Researcher: This site offers small polar side chains, aromatic rings, aliphatic patches and lysines, so a binder has to cover greasy surface without leaving polar groups unpartnered. The target is an HMA domain-containing protein from Spirochaetaceae, and the binder is a helical minibinder of 78 residues.

Target: MLFKKKESKNEPIIETKQALLDVDGATCTSCVYTIEHVGRKMKGVKECYVDRNTSQIQLEYDGEQSTLDDIIQLVDKIGYTAVVNQADLSSLDNDQ

Starting binder: DIFEEIYEKLNDKQRKAFIKFVQKLEEEGEMDDEEMDREAEELAKDLDEDEKAEFFYYAIIFYKKYIALKKAKKKKKG

Backbone model:
Amino acid sequence: MLFKKKESKNEPIIETKQALLDVDGATCTSCVYTIEHVGRKMKGVKECYVDRNTSQIQLEYDGEQSTLDDIIQLVDKIGYTAVVNQADLSSLDNDQ
Amino acid sequence: DIFEEIYEKLNDKQRKAFIKFVQKLEEEGEMDDEEMDREAEELAKDLDEDEKAEFFYYAIIFYKKYIALKKAKKKKKG
Repeated sequence: MLFKKKESKNEPIIETKQALLDVDGATCTSCVYTIEHVGRKMKGVKECYVDRNTSQIQLEYDGEQSTLDDIIQLVDKIGYTAVVNQADLSSLDNDQ
Repeated sequence: DIFEEIYEKLNDKQRKAFIKFVQKLEEEGEMDDEEMDREAEELAKDLDEDEKAEFFYYAIIFYKKYIALKKAKKKKKG
């Protein structure tokens, strides 16, 4: 049951984190719509945006791993696979 | 039964759209992801945002299962 009575999300707004998830598959319009709108309603998700050009989910969330797992499961249920893209801000070389 | 499970969770508008979606899936015989997307969008035009998101979620799940079942049928049953 996705639709609930007006229940305030008393979750943290103090700290938000960003995550990027790679989706392996076509990001069709209905798929994008589903991920964004269902994902936005998940606990701990502040923003869920799908970039069709990169096939990536841009997630703004409370930083909990369970929130990431829920998004991954949503994508899996509709027949695709999402993998958290570990930002290599440290710029690890692949020259190994 | 995946159809009944989905149908039970939908409201009347979503159910009308879902029935037509399934009929198109069976009629076309070979609907690819692009066609599925186009049909689902057309059928969801009268739904509000929440109804549309829920309808798309289940339509995509049904479509993927339908394709998998057709592939299994093409492979000989043991």

Modeller: The structures and outcomes here are all computed rather than measured. Binder helix 4 lies across the target's helices, from Tyr33 to Ile78, while helix 3 meets the target's Cys28, Thr29 and Ser30. Each mutant is compared with the baseline, the best design up to that point.

Researcher: Does K52D raise binding?

Modeller: It doesn't; predicted binding falls sharply. Binder Lys52, in helix 4, rests against the target's Tyr33, and the mutant has no reliable docked position. Aspartate probably cannot replace the long hydrocarbon stem that lysine lays against a ring, and it reverses the charge too.

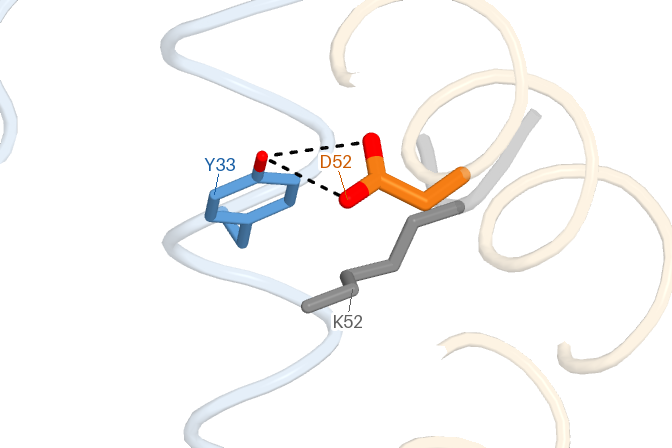
K52D beside target Tyr33, with the old side chain gray, the new one orange and target residues blue. In every panel, a dashed line is a polar contact in that particular model; the text goes by what most predictions agree on, which may be fewer bonds.

Researcher: How does F56T affect the favourability of binding?

Modeller: It goes down steeply in the prediction. Binder Phe56, a turn further along, covers the target's Ser30 and Tyr33. With threonine the complex becomes uncertain, plausibly because a small, branched side chain leaves that surface uncovered.

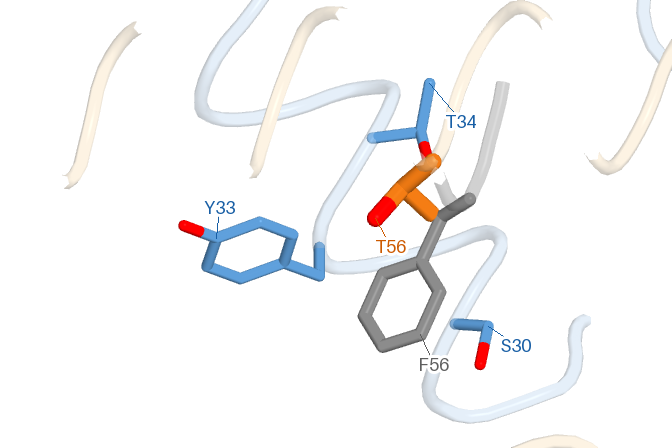
F56T with target Ser30, Tyr33 and Thr34.

Researcher: Do D33M, F56Y and I60Y together improve recognition of the target?

Modeller: No, predicted recognition is much worse, with no dependable binding mode. Binder Asp33, in helix 3, only grazes the target's Tyr80, but Phe56 and Ile60 are central, the latter fitting against target Ser30, Cys31 and Ile78. The tyrosines may crowd this area, though no single replacement can be blamed.

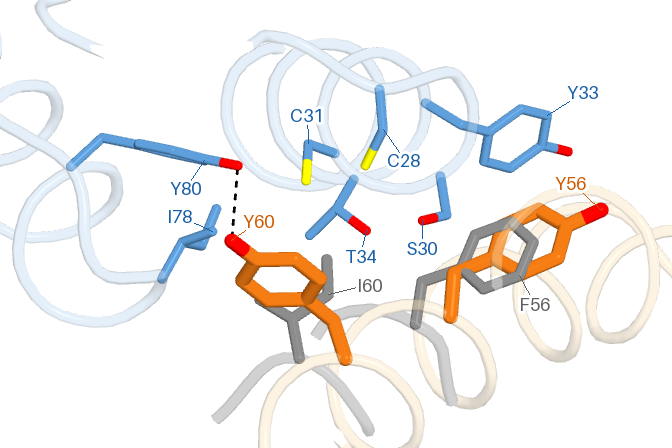
I60Y and F56Y with target Ser30, Cys31, Tyr33 and Ile78.

Researcher: Would E49Y, A53E and F56L be a step backward?

Modeller: Yes, a large one for modelled binding, and the placement is unreliable. Binder Glu49 skims the target's Tyr33 and His37, while Ala53 sits against both. Glutamate may not fit in alanine's space, and leucine lacks the flat face of Phe56, but these effects cannot be separated.

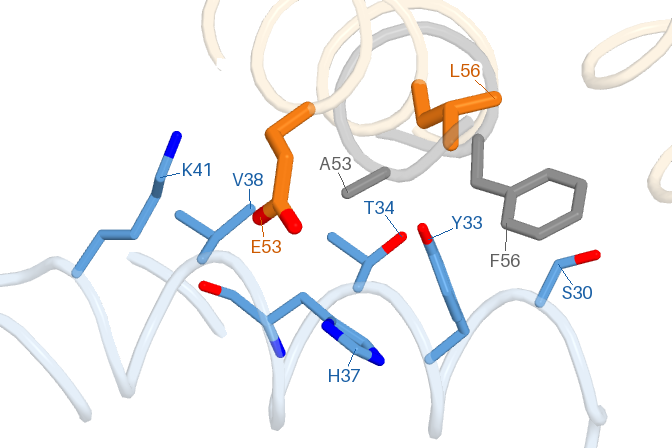
A53E and F56L with target Ser30, Tyr33 and His37.

Researcher: How does I60K change binding?

Modeller: It severely erodes predicted binding. No convincing complex emerges. Binder Ile60 is nestled against target Ser30, Cys31 and Ile78, where lysine would probably bury a charge with no acidic partner.

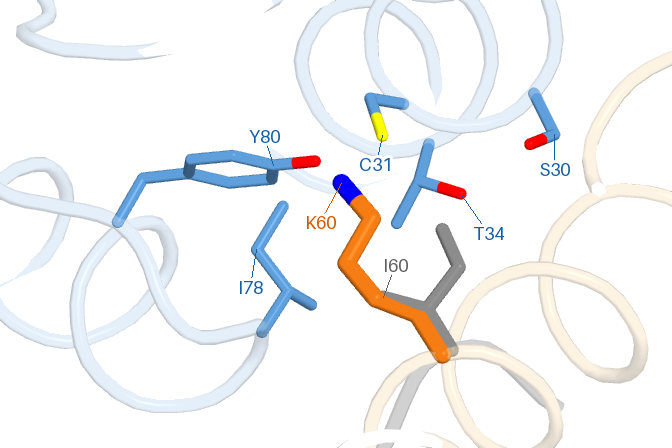
I60K laid onto the baseline's pose, with target Ser30, Cys31 and Ile78.

Researcher: Is binding raised by D37W, D50W and K64Y?

Modeller: No, it is predicted to drop greatly, and the docking is doubtful. Binder Asp37, in helix 3, touches target Cys28 and hydrogen-bonds to the backbone and side chains of Thr29 and Ser30. Binder Asp50 forms a salt bridge with target Lys41, and binder Lys64 leans on target Tyr80. Tryptophans can reproduce neither acid's interactions, a likely cost, although the individual shares are unknown.

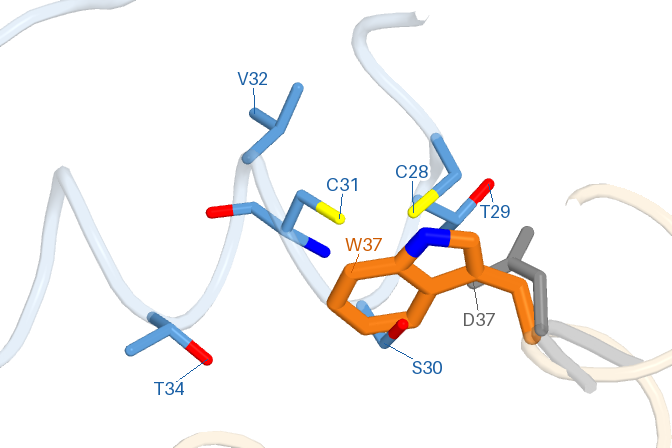
D37W laid onto the baseline's pose, with target Cys28, Thr29 and Ser30.

Researcher: What does D33Q do to the favourability of binding?

Modeller: It is essentially unaffected in the prediction. Where binder Asp33 hardly reaches target Tyr80, the longer glutamine hydrogen-bonds to it, and a backbone hydrogen bond also appears between binder Glu49 and target Tyr33. New bonds need not pay, perhaps because they replace bonds to water. The baseline stays.

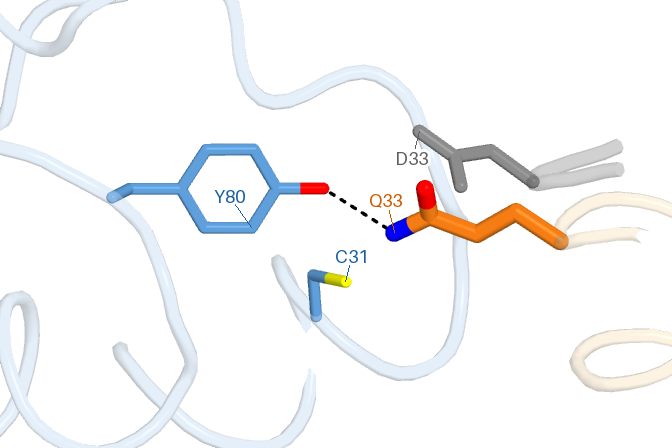
D33Q with target Cys31 and Tyr80.

Researcher: Does the combination of A53N, I61V and K64P confer better recognition?

Modeller: No, computed recognition worsens greatly, leaving the binder's position unsettled. Asparagine enlarges binder Ala53 beside target Tyr33 and His37, valine trims binder Ile61 where it meets target Lys77 and Ile78, and proline removes the lysine touching target Tyr80. Proline may also disrupt helix 4, but any of these could contribute.

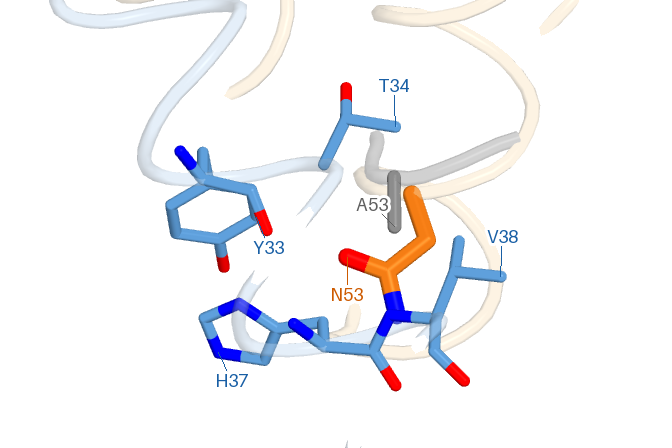
A53N with target Tyr33, Thr34, His37 and Val38.

Researcher: Would D50Q set the binder back?

Modeller: Yes, predicted binding worsens. Neutral glutamine cannot keep binder Asp50's salt bridge to target Lys41. That suggests the charge matters, though the mutant's pose is too uncertain to show what glutamine does instead.

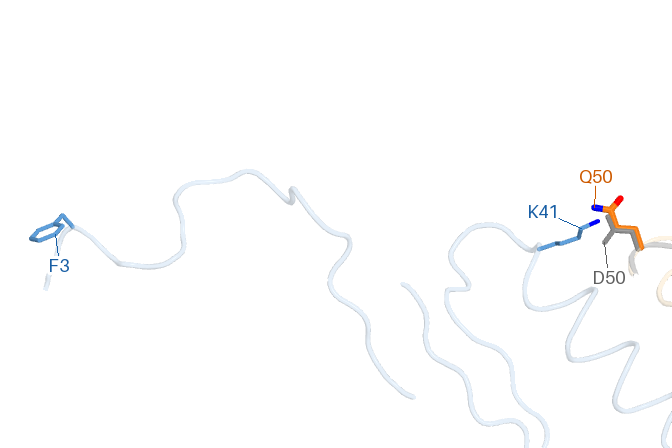
D50Q with target Phe3 and Lys41.

Researcher: Briefly, what does E41D do to binding?

Modeller: It erodes it badly in the prediction, with no trustworthy pose. Binder Glu41, in helix 3, lies against target Thr29. A carboxylate held closer to the helix may be awkwardly placed, but that modest contact doesn't explain so large a loss.

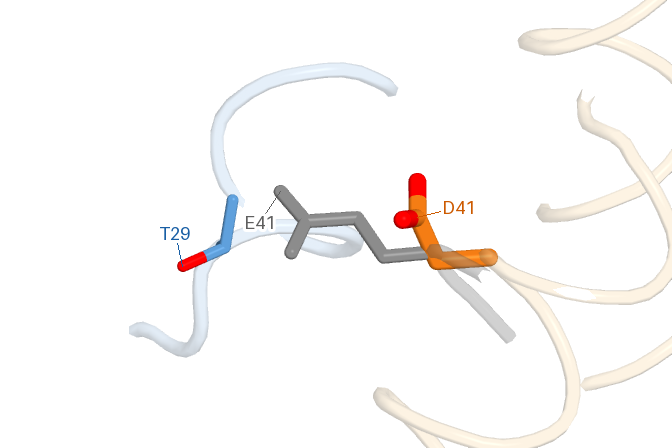
E41D with target Thr29.

Researcher: Does D33E raise binding?

Modeller: It does, in the prediction, and this mutant becomes the baseline. The extra methylene turns binder Asp33's glancing contact into a hydrogen bond with target Tyr80. Glutamine also makes that bond without a gain, so reach and negative charge seem to be needed together, perhaps because a carboxylate accepts the tyrosine's hydrogen bond more strongly.

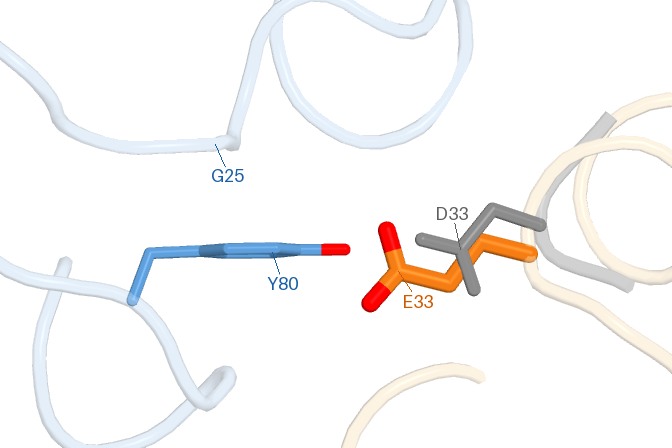
D33E with target Gly25 and Tyr80.

Researcher: How is the favourability of binding affected by E33K, D37S and E54A?

Modeller: It is predicted to fall far below the new baseline, with no clear docking. Lysine reverses the charge facing target Tyr80, and serine probably cannot sustain binder Asp37's bonds to target Thr29 and Ser30. Binder Glu54 has no consistent target contact, so the other replacements are likelier causes, though neither is isolated.

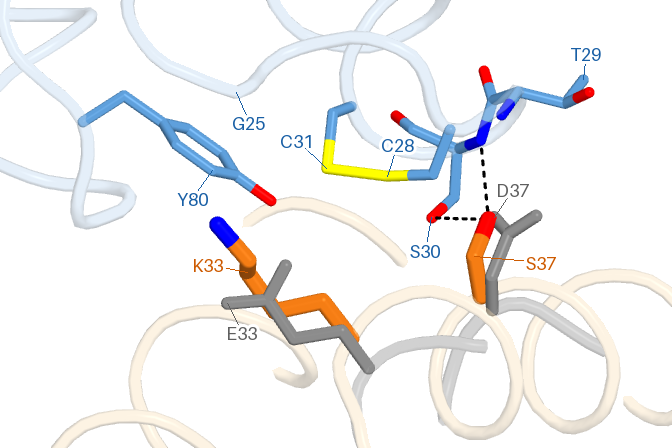
D37S and E33K with target Cys28, Thr29, Ser30 and Tyr80.

Researcher: Does recognition improve with Y57F, A59S and I60M?

Modeller: No, modelled recognition worsens. Phenylalanine keeps binder Tyr57's contacts with target Thr34, Leu74, Lys77 and Ile78. Methionine keeps those of binder Ile60 and adds target Thr34, while binder position 59 has no steady contact either way. The contacts don't explain the loss; the missing hydroxyl, methionine's flexibility or serine's weaker helix preference might.

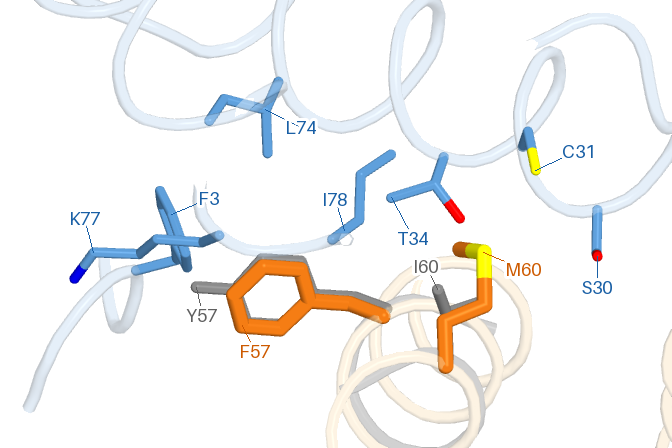
Y57F and I60M with target Cys31, Thr34, Leu74, Lys77 and Ile78.

Researcher: Would E41Y, E49Y and K52F be a step backward?

Modeller: Yes, predicted binding is far worse, and the arrangement is in doubt. In this baseline, binder Glu41 hydrogen-bonds to target Thr29, while binder Glu49 and Lys52 both touch target Tyr33. Rigid rings may fit poorly where these flexible chains lie, but the culprit is unresolved.

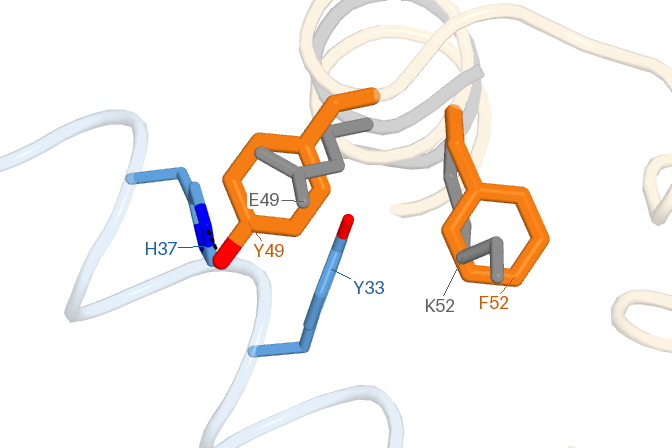
E49Y and K52F with target Tyr33 and His37.

Researcher: How, in short, does D50N change binding?

Modeller: It greatly weakens predicted binding. Binder Asn50 still touches target Lys41 and hydrogen-bonds to it, but the salt bridge is gone. Asparagine is nearly aspartate's shape, so this result, alongside D50Q, points to the negative charge as what counts.

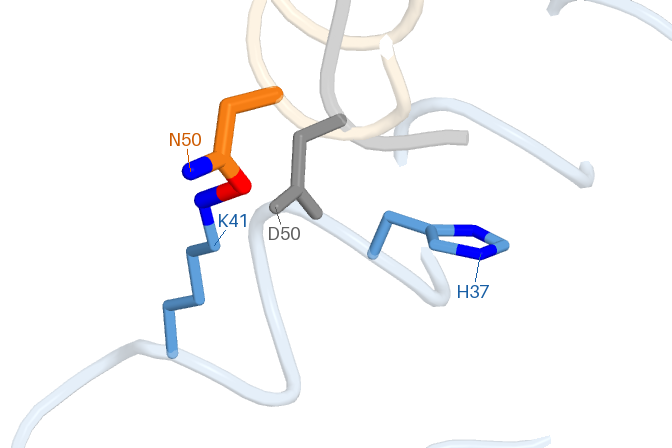
D50N with target His37 and Lys41.

Researcher: Do E33V, D37Q and F56S raise binding?

Modeller: They don't; they lower it heavily in the prediction, and no credible pose remains. Valine cannot hydrogen-bond to target Tyr80, glutamine changes the length and charge of the group holding target Thr29 and Ser30, and serine removes the ring covering target Ser30 and Tyr33. The last echoes F56T, but all may contribute.

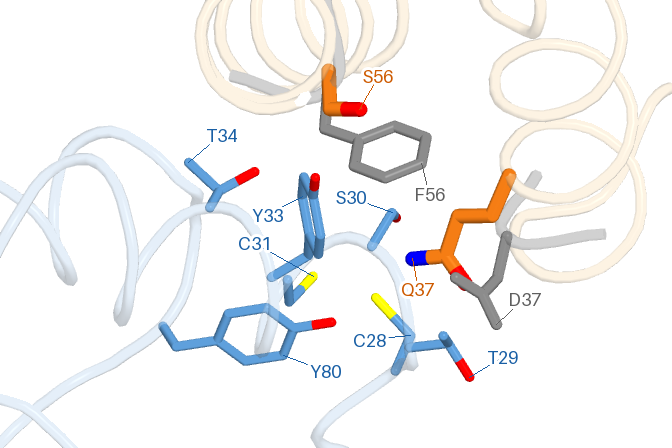
D37Q and F56S with target Cys28, Thr29, Ser30 and Tyr33.

Researcher: What happens to the favourability of binding with A40L, E41N and K70V?

Modeller: It goes up in the prediction, and all three are carried forward. Binder Ala40, in helix 3, has no lasting target contact, whereas leucine reaches target Ser30. Binder Asn41 keeps the hydrogen bond to target Thr29 but loses glutamate's packing, and binder position 70 makes no steady contact before or after. Leucine's added coverage is a plausible benefit, though no mutant isolates it. Asparagine's presence suggests that shortness alone does not explain E41D.

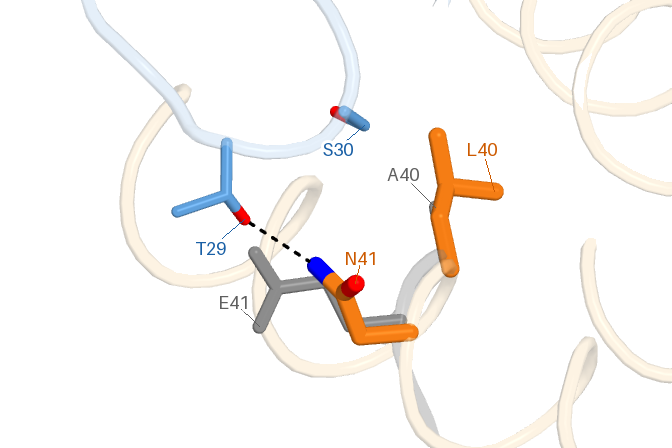
E41N and A40L with target Thr29 and Ser30.

Researcher: Which design is best overall?

Modeller: The one carrying D33E, A40L, E41N and K70V. It is predicted to bind far better than the start, with a confidently modelled interface in which binder Glu33 and Lys64 both touch and hydrogen-bond to target Tyr80.

Final binder: DIFEEIYEKLNDKQRKAFIKFVQKLEEEGEMDEEEMDRELNELAKDLDEDEKAEFFYYAIIFYKKYIALVKAKKKKKG

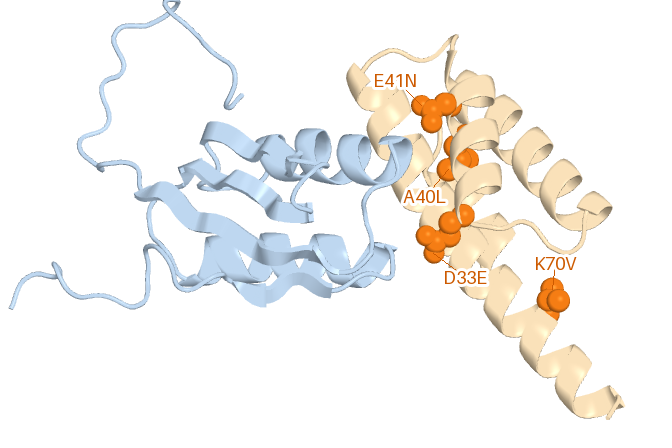
The final complex, with the target pale blue, the binder pale orange and side chains that differ from the start as orange spheres.

Researcher: What does this target want from a binder?

Modeller: The predictions favor a largely hydrophobic helix face with well-placed acids around it. On the binder, that face has Phe56 over target Ser30 and Tyr33, Tyr57 against Thr34, Leu74, Lys77 and Ile78, and Ile60 and Ile61 meeting at target Ile78. Binder Lys52 and the small Ala53 flank target Tyr33.

Among the binder's acids, the predictions favor Asp50 opposite target Lys41, Glu33 reaching target Tyr80, and Asp37 bonding to target Thr29 and Ser30, although Asp37 is only ever replaced alongside other residues. Binder Leu40 and Asn41 are favored as part of a group with Val70.

The clearest things to avoid on the binder, by these predictions, are a neutral amide at 50, aspartate at 41 or 52, a small polar residue at 56 and lysine at 60. An extra contact is no guarantee of better predicted binding: the side chain's charge and shape must also suit its partner.